Interviewer: What chemical problem does this site on single-stranded DNA-binding protein pose for a nanobody?

Designer: It mixes exposed hydrophobic side chains on strands with charged and polar ones on a neighbouring helix and loops. A binder has to cover the first kind while leaving the second with partners or water.

Interviewer: The target sequence is: MAGETQITLVGNLTADPELRFTPSGAAVASFTVASTPRTFNRQTQEWEDGEAMFLNCSVWRQAAENVAQSLTKGMRVIVQGRLRARSYDDRDGNRRTVFEVQVDEIGPSLRYATAQVTRTTNQGGGQQQAQGWGQPQGQPQQQGDPWANSGDTPPF

The starting nanobody is: DVQLVESGGGLVQPGGSLRLSCAASGFPIDKLLSGWFRQAPGKEREFIGSITRIVGRTFYAVSEKGRFTISRDNSKNTLYLQMNSLRPEDTAVYYCAAVDFTRYEDKTYWGQGTLVTVSS

The predicted pose of the binder on its target:
């Protein structure tokens, strides 16, 4: 029984995600989400922005590559993950605590935008599998169709 | 299995340039998330940069001030690291790595490394 704090947040990327490998070779992407809560002011009968909250997020493995290739500064995203605290001593010896979200799921918010989704395909030596959760219905008639069911090449 | 072989290391003077190669075999390099690391004596392996599958978008972990550039030649199945304006602190063993996401658990392949020494 894990006592992890689950969190869902909606906000905007403050910069392009950074993709890196750890020293052991694991892929990870890092990004920061700015989330601004809104509260209703009963005196003015208006919604007001609260203070923005900035949450550092990390996502691992293949999703790290997908995030790095798909999301950019300013995009509105929905993040679901596990919130954890990390503590460190700063250069003056003061104990500081920062919060981080370990991302389980992330996607662009479609409140103000549309999205085109391309299935990724994992391949090992001698790739064998069909690649998609399906052919797109009503597929656009575009040059370089990104929806091509080739089994191993997600277009961008 | 994927095999990675680095080459192009050697002795170079400060301010010089060097291009490292990583020849891949057993799988197309453009279908692996790949990149470069280095390890100086007594230090942890340090990420330099990566290049994504197919599209080939590059990401760099350190502020190298544009000194290092990763590229890929799919026709030769080879990954490159161009290093410019080299400094003595760049002395390290340089490794290429590639991640195969098709395994149940991701499999990371490492080359054997190539030594780069920057000294006068």
């Amino acid at each position: 029984m894990a006592g992890e704090t689950q969190i869902t947040l909606v906000g905007n990327l403050t910069a392009d995600p950074e993709l890196r490998f750890t020293p052991s070779g694991a892929a990870v992407a890092s990004f920061t989400v700015a989330s601004t809560p809104r509260t209703f002011n009963r005196q003015t009968q208006e919604w007001e922005d609260g203070e923005a909250m900035f949450l550092n997020c990390s996502v691992w493995r293949q999703a790290a590559e997908n995030v790095a290739q798909s999301l950019t500064k300013g995009m509105r995203v929905i993040v679901q993950g596990r919130l954890r605290a990390r503590s460190y001593d700063d250069r003056d010896g003061n104990r500081r605590t920062v919060f981080e979200v370990q991302v389980d799921e992330i996607g662009p918010s479609l409140r103000y935008a549309t999205a085109q989704v391309t299935r990724t395909t994992n391949q090992g030596g001698g790739q064998q599998q069909a690649q998609g959760w399906g052919q797109p219905q009503g597929q656009p008639q575009q040059q370089g169709d990104p929806w091509a069911n080739s089994g191993d090449t997600p277009p961008f | 299995d994927v095999q990675l072989v680095e080459s192009g290391g050697g002795l170079v003077q400060p301010g010089g340039s060097l291009r490292l190669s990583c020849a891949a075999s057993g799988f197309p390099i453009d279908k692996l998330l790949s990149g470069w690391f280095r390890q100086a004596p007594g230090k942890e392996r340090e990420f330099i940069g990566s290049i994504t599958r197919i599209v080939g978008r590059t990401f760099y972990a350190v502020s190298e001030k544009g000194r290092f550039t990763i590229s890929r030649d799919n026709s030769k199945n080879t990954l490159y690291l161009q290093m410019n304006s080299l400094r003595p602190e760049d002395t390290a063993v340089y490794y290429c790595a590639a991640v195969d996401f098709t395994r149940y658990e991701d499999k990371t392949y490492w080359g054997q490394g190539t030594l780069v020494t920057v000294s006068s």

How are variants judged?

Designer: All structures and binding effects come from computation, not measurement. Each variant is built on and compared with the reference, the best design so far. Numbering is sequential along each chain, not an antibody scheme.

Interviewer: In CDR2, Arg53 packs against the target's Glu65, forming a salt bridge and a backbone hydrogen bond. How does the R53S variant bind?

Designer: About as the reference does, in the prediction, so it isn't kept. Serine retains the backbone bond and trades the salt bridge for a hydrogen bond. The pose shifts, and the backbone of binder Val55 bonds to target Gln69, which may compensate.

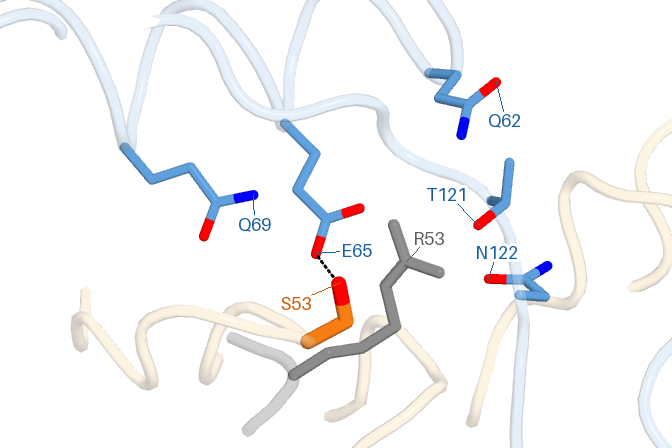
R53S near target Gln62, Glu65 and Gln69, with the old side chain gray, the new one orange and target residues blue. Each close-up shows one of several predicted models, with close polar atoms joined by dashes; only those that persist from model to model count as bonds in the text.

Interviewer: Leu33 in CDR1 rests against target Phe21 and Glu65. Imagine changing only that, with L33I. How does affinity compare?

Designer: Predicted affinity is far lower, and no reliable pose emerges. Isoleucine is equally large but branches nearer the backbone, so shape probably matters here. Leucine stays.

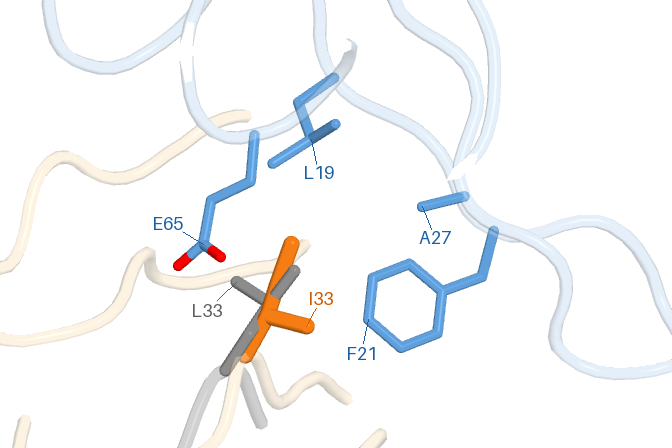
L33I with target Leu19, Phe21, Ala27 and Glu65.

Interviewer: Thr102 in CDR3 lies against target Asn122, Gln123 and Gly124. Is binding gained or reduced with T102L?

Designer: Neither; predicted binding is about unchanged, and the reference stands. Leucine gives up those contacts and only grazes target Arg61, suggesting they contribute little.

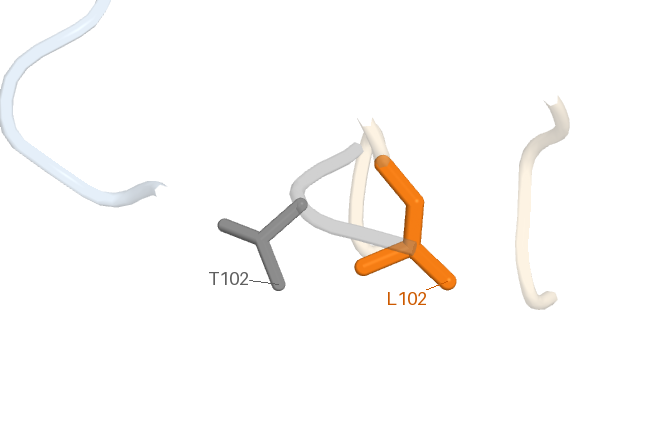
T102L, with the old binder laid onto the new pose and no target residue close enough to draw.

Interviewer: Ile54 in CDR2 has no steady contact, and Asp100 in CDR3 just brushes target Gly124. How does a variant with I54R and D100R bind?

Designer: More tightly, by prediction, and it becomes the reference. Arg54 skims target Arg119 and Thr120, while Arg100 has no lasting partner. The pose shifts, bringing binder Phe101 against target Ala27. That may help, but neither replacement can be credited alone.

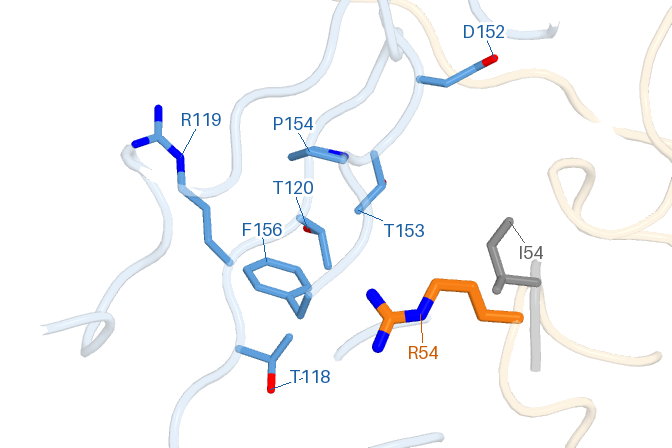
I54R with target residues including Thr118, Arg119 and Thr120.

Interviewer: Binder Thr102 now makes a backbone hydrogen bond to target Arg61. What would T102G alone do to affinity?

Designer: Computed affinity is higher, so glycine is carried forward. The bond persists as the pose shifts. Glycine may let the loop settle more comfortably, though the contacts don't explain the gain.

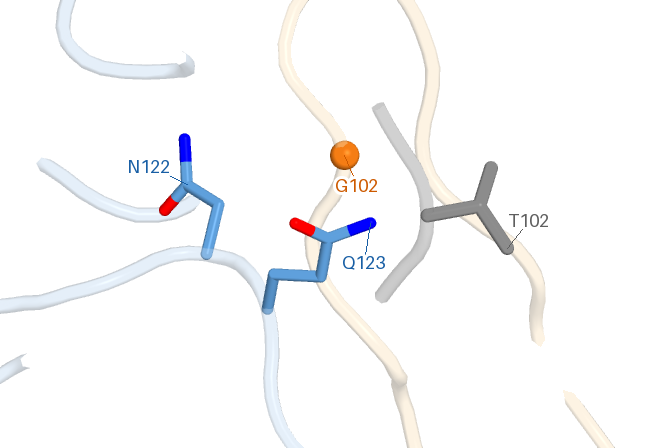
T102G with target Asn122 and Gln123.

Interviewer: Binder Leu33 contacts target Phe21 and Glu65, and Phe101 in CDR3 covers target Ala27, Arg61 and Gln62. Is binding gained or reduced with L33S plus F101Q?

Designer: Greatly reduced, by prediction, with no dependable pose, so both are dropped. Two polar replacements probably remove hydrophobic packing, but their shares can't be separated.

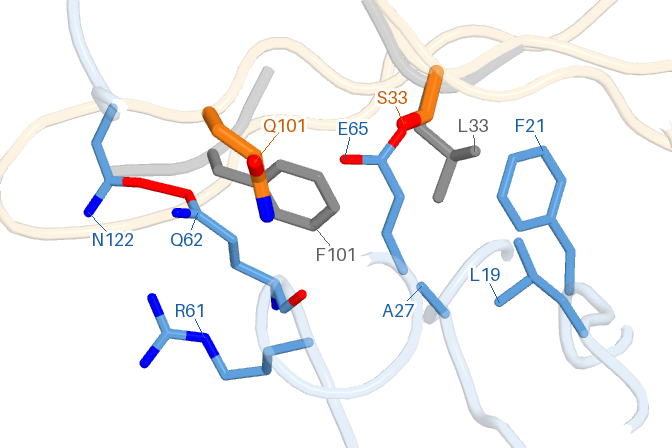
L33S and F101Q laid onto the earlier design's pose, near target Phe21, Ala27, Arg61, Gln62 and Glu65.

Interviewer: Binder Arg53 now hydrogen-bonds to target Gln62 besides holding Glu65. How does the R53N variant bind?

Designer: More weakly than the reference, in the prediction, so arginine stays. Asparagine still hydrogen-bonds to Glu65, which binder Phe101 now touches too, but the salt bridge and Gln62 bond go, as does binder Ser50's bond to target Leu19. Since serine is tolerated at position 53 in the starting design, the cost may depend on the pose or on asparagine itself.

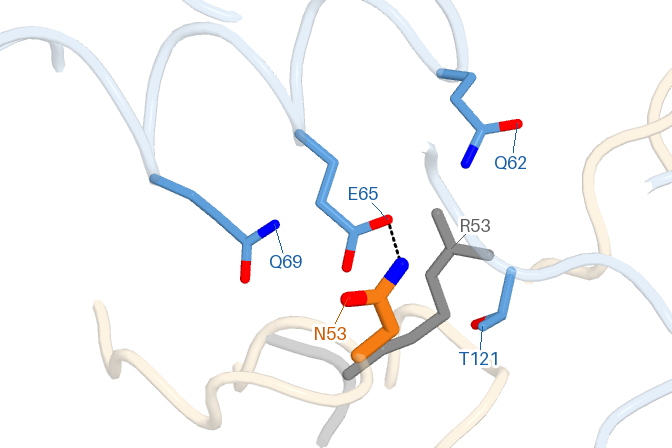
R53N with target Gln62, Glu65, Gln69 and Thr121.

Interviewer: Ser50 in CDR2 bonds to the backbone of target Leu19, while binder Arg53 holds Gln62 and Glu65. Imagine S50Y with R53T. How does affinity compare?

Designer: Modelled affinity is far lower, and neither is kept. No trustworthy pose emerges. Tyrosine may crowd a space suited to serine, although losing arginine could also contribute.

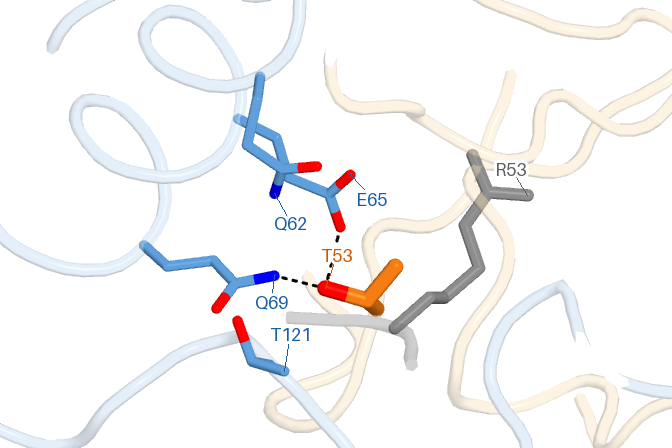
R53T with target Gln62, Glu65, Gln69 and Thr121.

Interviewer: Arg103 and Tyr104 in CDR3 only brush target Arg61. Is binding gained or reduced with R103D and Y104P?

Designer: Neither; predicted binding is about the same, so the reference stands. Asp103 has no steady partner, and Pro104 gains a backbone hydrogen bond to Arg61 without evident benefit.

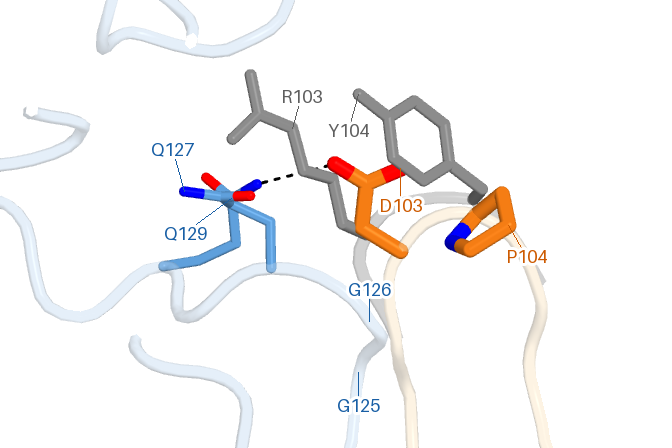
R103D and Y104P near target Gly125, Gly126, Gln127 and Gln129, with the old binder laid onto the new pose.

Interviewer: Binder Ser50 is bonded to target Leu19, and binder Tyr104 grazes Arg61. How does a variant with S50W plus Y104D bind?

Designer: It is predicted to bind far more weakly, and both are dropped. Trp50 lies against target Leu19, Arg20 and Phe21, while Asp104 still grazes Arg61. Some contacts form elsewhere, but binder Leu33, Phe37 and Trp110 lose target Phe21, Thr22 and Gly25, respectively. Tryptophan may wedge the surfaces apart, though its effect isn't isolated.

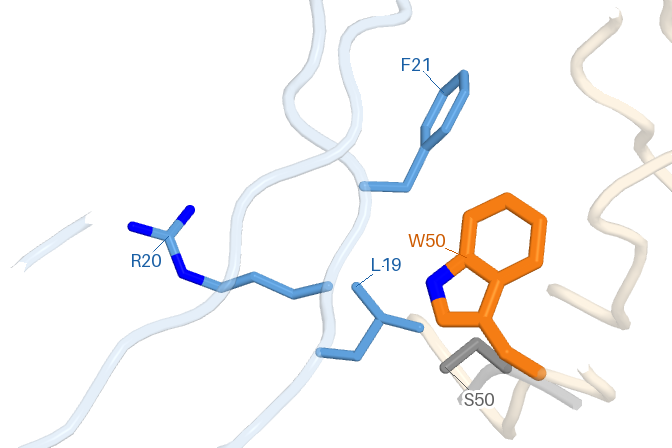
S50W with target Leu19, Arg20 and Phe21.

Interviewer: Binder Phe101 covers target Ala27, Arg61 and Gln62. How would affinity compare with only F101M?

Designer: Far lower, by prediction, so phenylalanine stays. Methionine keeps only Gln62, and binder Asp106 and Thr108 lose their packing against target Arg61 and Gly25. A rigid ring seems to span this surface as a flexible chain cannot.

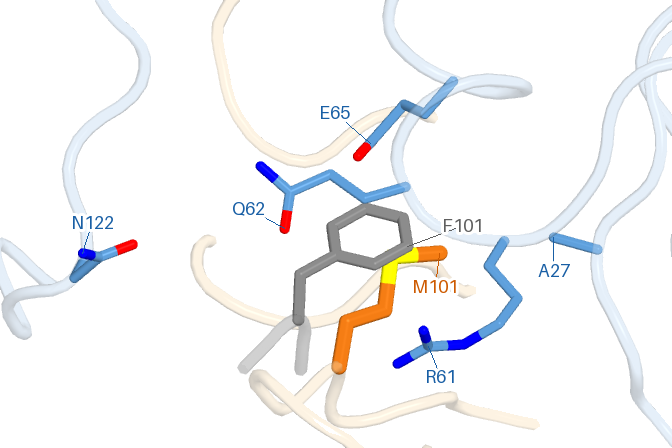
F101M near target Ala27, Arg61 and Gln62.

Interviewer: Binder Tyr104 has just that glancing contact with target Arg61. Is binding gained or reduced with Y104N?

Designer: Neither; computed binding is roughly the same, so it isn't adopted. Asparagine touches Arg61 just as lightly, suggesting this ring is dispensable.

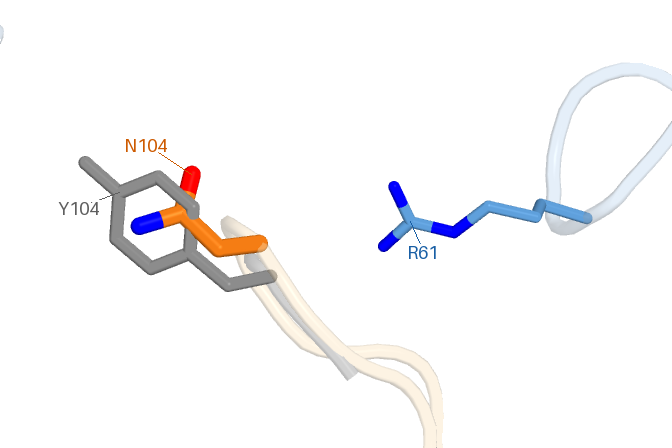
Y104N with target Arg61.

Interviewer: Binder Arg54 has no stable partner in this reference. How does the R54Q variant bind?

Designer: Much as the reference does, in the prediction, and arginine remains. The pose shifts, but glutamine finds no partner either, so the positive charge appears unnecessary.

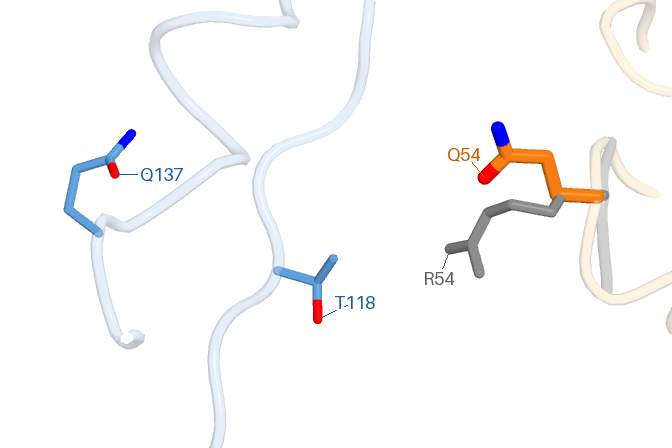
R54Q with target Thr118 and Gln137.

Interviewer: In CDR3, Val99 contacts target Phe21, and Thr108 rests on target Gly25 and bonds to its backbone. What would V99L with T108Y do to affinity?

Designer: Modelled affinity is lower, so neither is kept. Leu99 adds target Ala27, while Tyr108 meets target Phe21, Ser24 and Gly25 and bonds to Thr22's backbone instead. The pose shifts, and binder Asp106 and Trp110 lose packing against Arg61 and Gly25. The combined bulk may displace useful contacts.

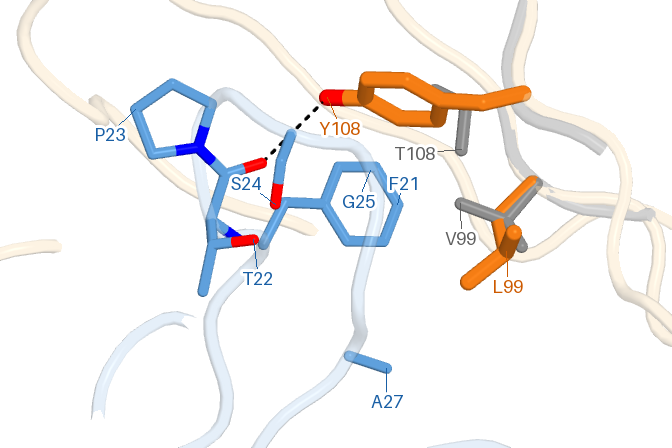
V99L and T108Y near target Phe21, Thr22, Gly25 and Ala27, with the old binder laid onto the new pose.

Interviewer: Val55 in CDR2 scarcely reaches target Gln69. Is binding gained or reduced with V55I?

Designer: Neither; expected affinity is comparable, and valine stays. The contact remains marginal, so the extra carbon probably buries little.

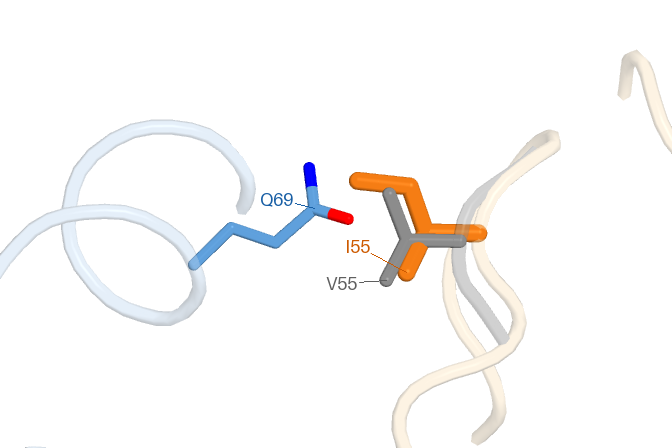
V55I with target Gln69.

Interviewer: R54E reverses the charge of the binder's unpartnered Arg54. How does that variant bind?

Designer: Predicted binding is about level, and the reference stands. Glutamate also lacks steady contact, consistent with a position facing solvent.

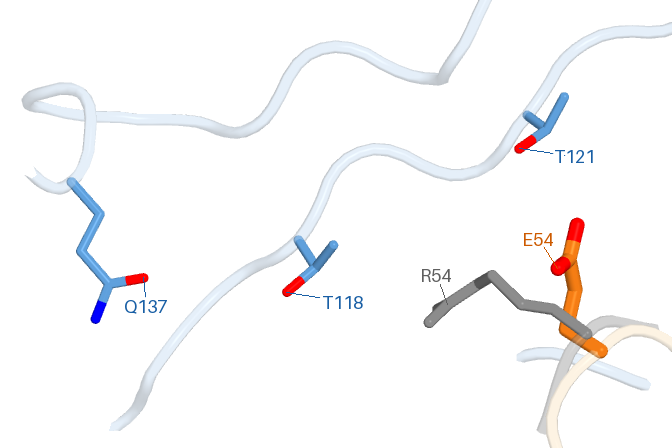
R54E with target Thr118, Thr121 and Gln137.

Interviewer: Binder Val99 sits against target Phe21. Imagine only V99I. How does affinity compare?

Designer: Higher, by prediction, and this variant becomes the reference. Isoleucine keeps Phe21 and reaches target Ala27, while binder Ser50 trades its Leu19 bond for packing against Phe21. The added carbon probably fills a small gap. Leucine also reaches Ala27, but comes paired with T108Y, so the two can't be compared directly.

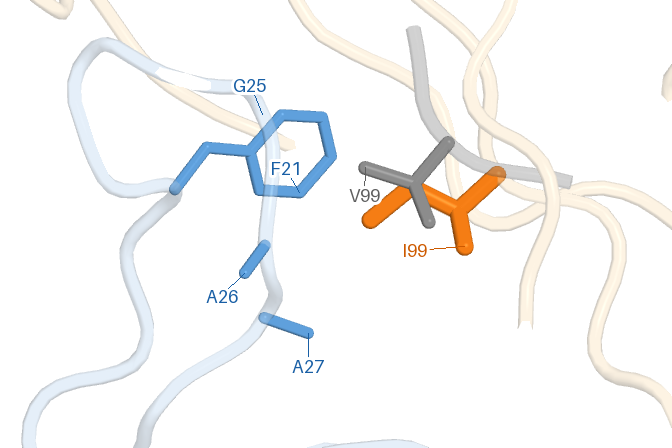
V99I with target Phe21, Gly25, Ala26 and Ala27.

Interviewer: Lys31 in CDR1 leans on target Gln123. Is binding gained or reduced with K31T?

Designer: Neither; predicted binding is roughly unchanged, so lysine stays. Threonine makes the same contact, which apparently needs neither length nor charge.

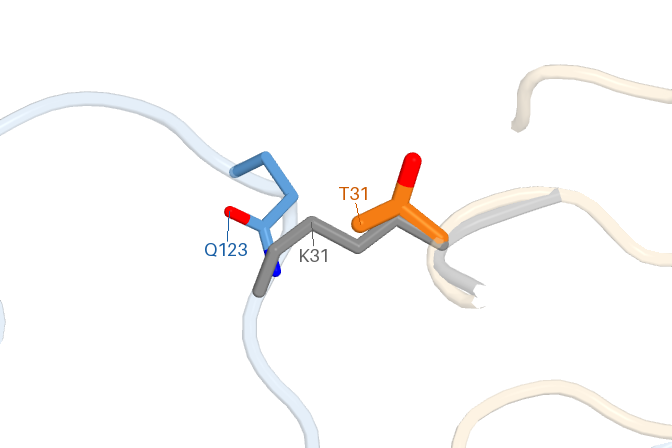
K31T beside target Gln123, with the old binder laid onto the new pose.

Interviewer: Which design is best overall?

Designer: The one carrying I54R, D100R, T102G and V99I, predicted to bind far better than the start, with a confidently modelled interface. Its sequence is: DVQLVESGGGLVQPGGSLRLSCAASGFPIDKLLSGWFRQAPGKEREFIGSITRRVGRTFYAVSEKGRFTISRDNSKNTLYLQMNSLRPEDTAVYYCAAIRFGRYEDKTYWGQGTLVTVSS

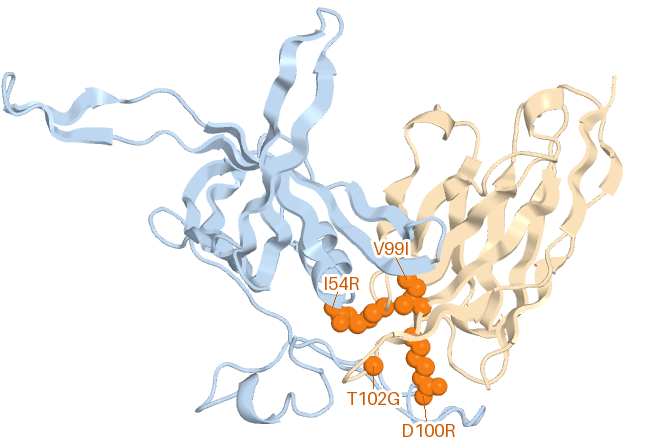
The final complex, with the target pale blue, the binder pale orange and side chains that differ from the start as orange spheres.

Interviewer: What does this target want from a binder?

Designer: The predictions favor a close hydrophobic fit around target Phe21, supplied by binder Leu33, Ile99 and framework Phe37 and Phe47, and an aromatic ring at binder position 101 across target Ala27, Arg61 and Gln62. Around that core, binder Arg53 and Asp106 pair with target Glu65 and Arg61. Small residues are favored at binder positions 50 and 102, while 31, 54, 55, 103 and 104 tolerate change. The predictions argue against replacing Leu33 or Phe101, even with similar hydrophobic residues, and, less certainly because those replacements come in pairs, against bulky rings at 50 or 108.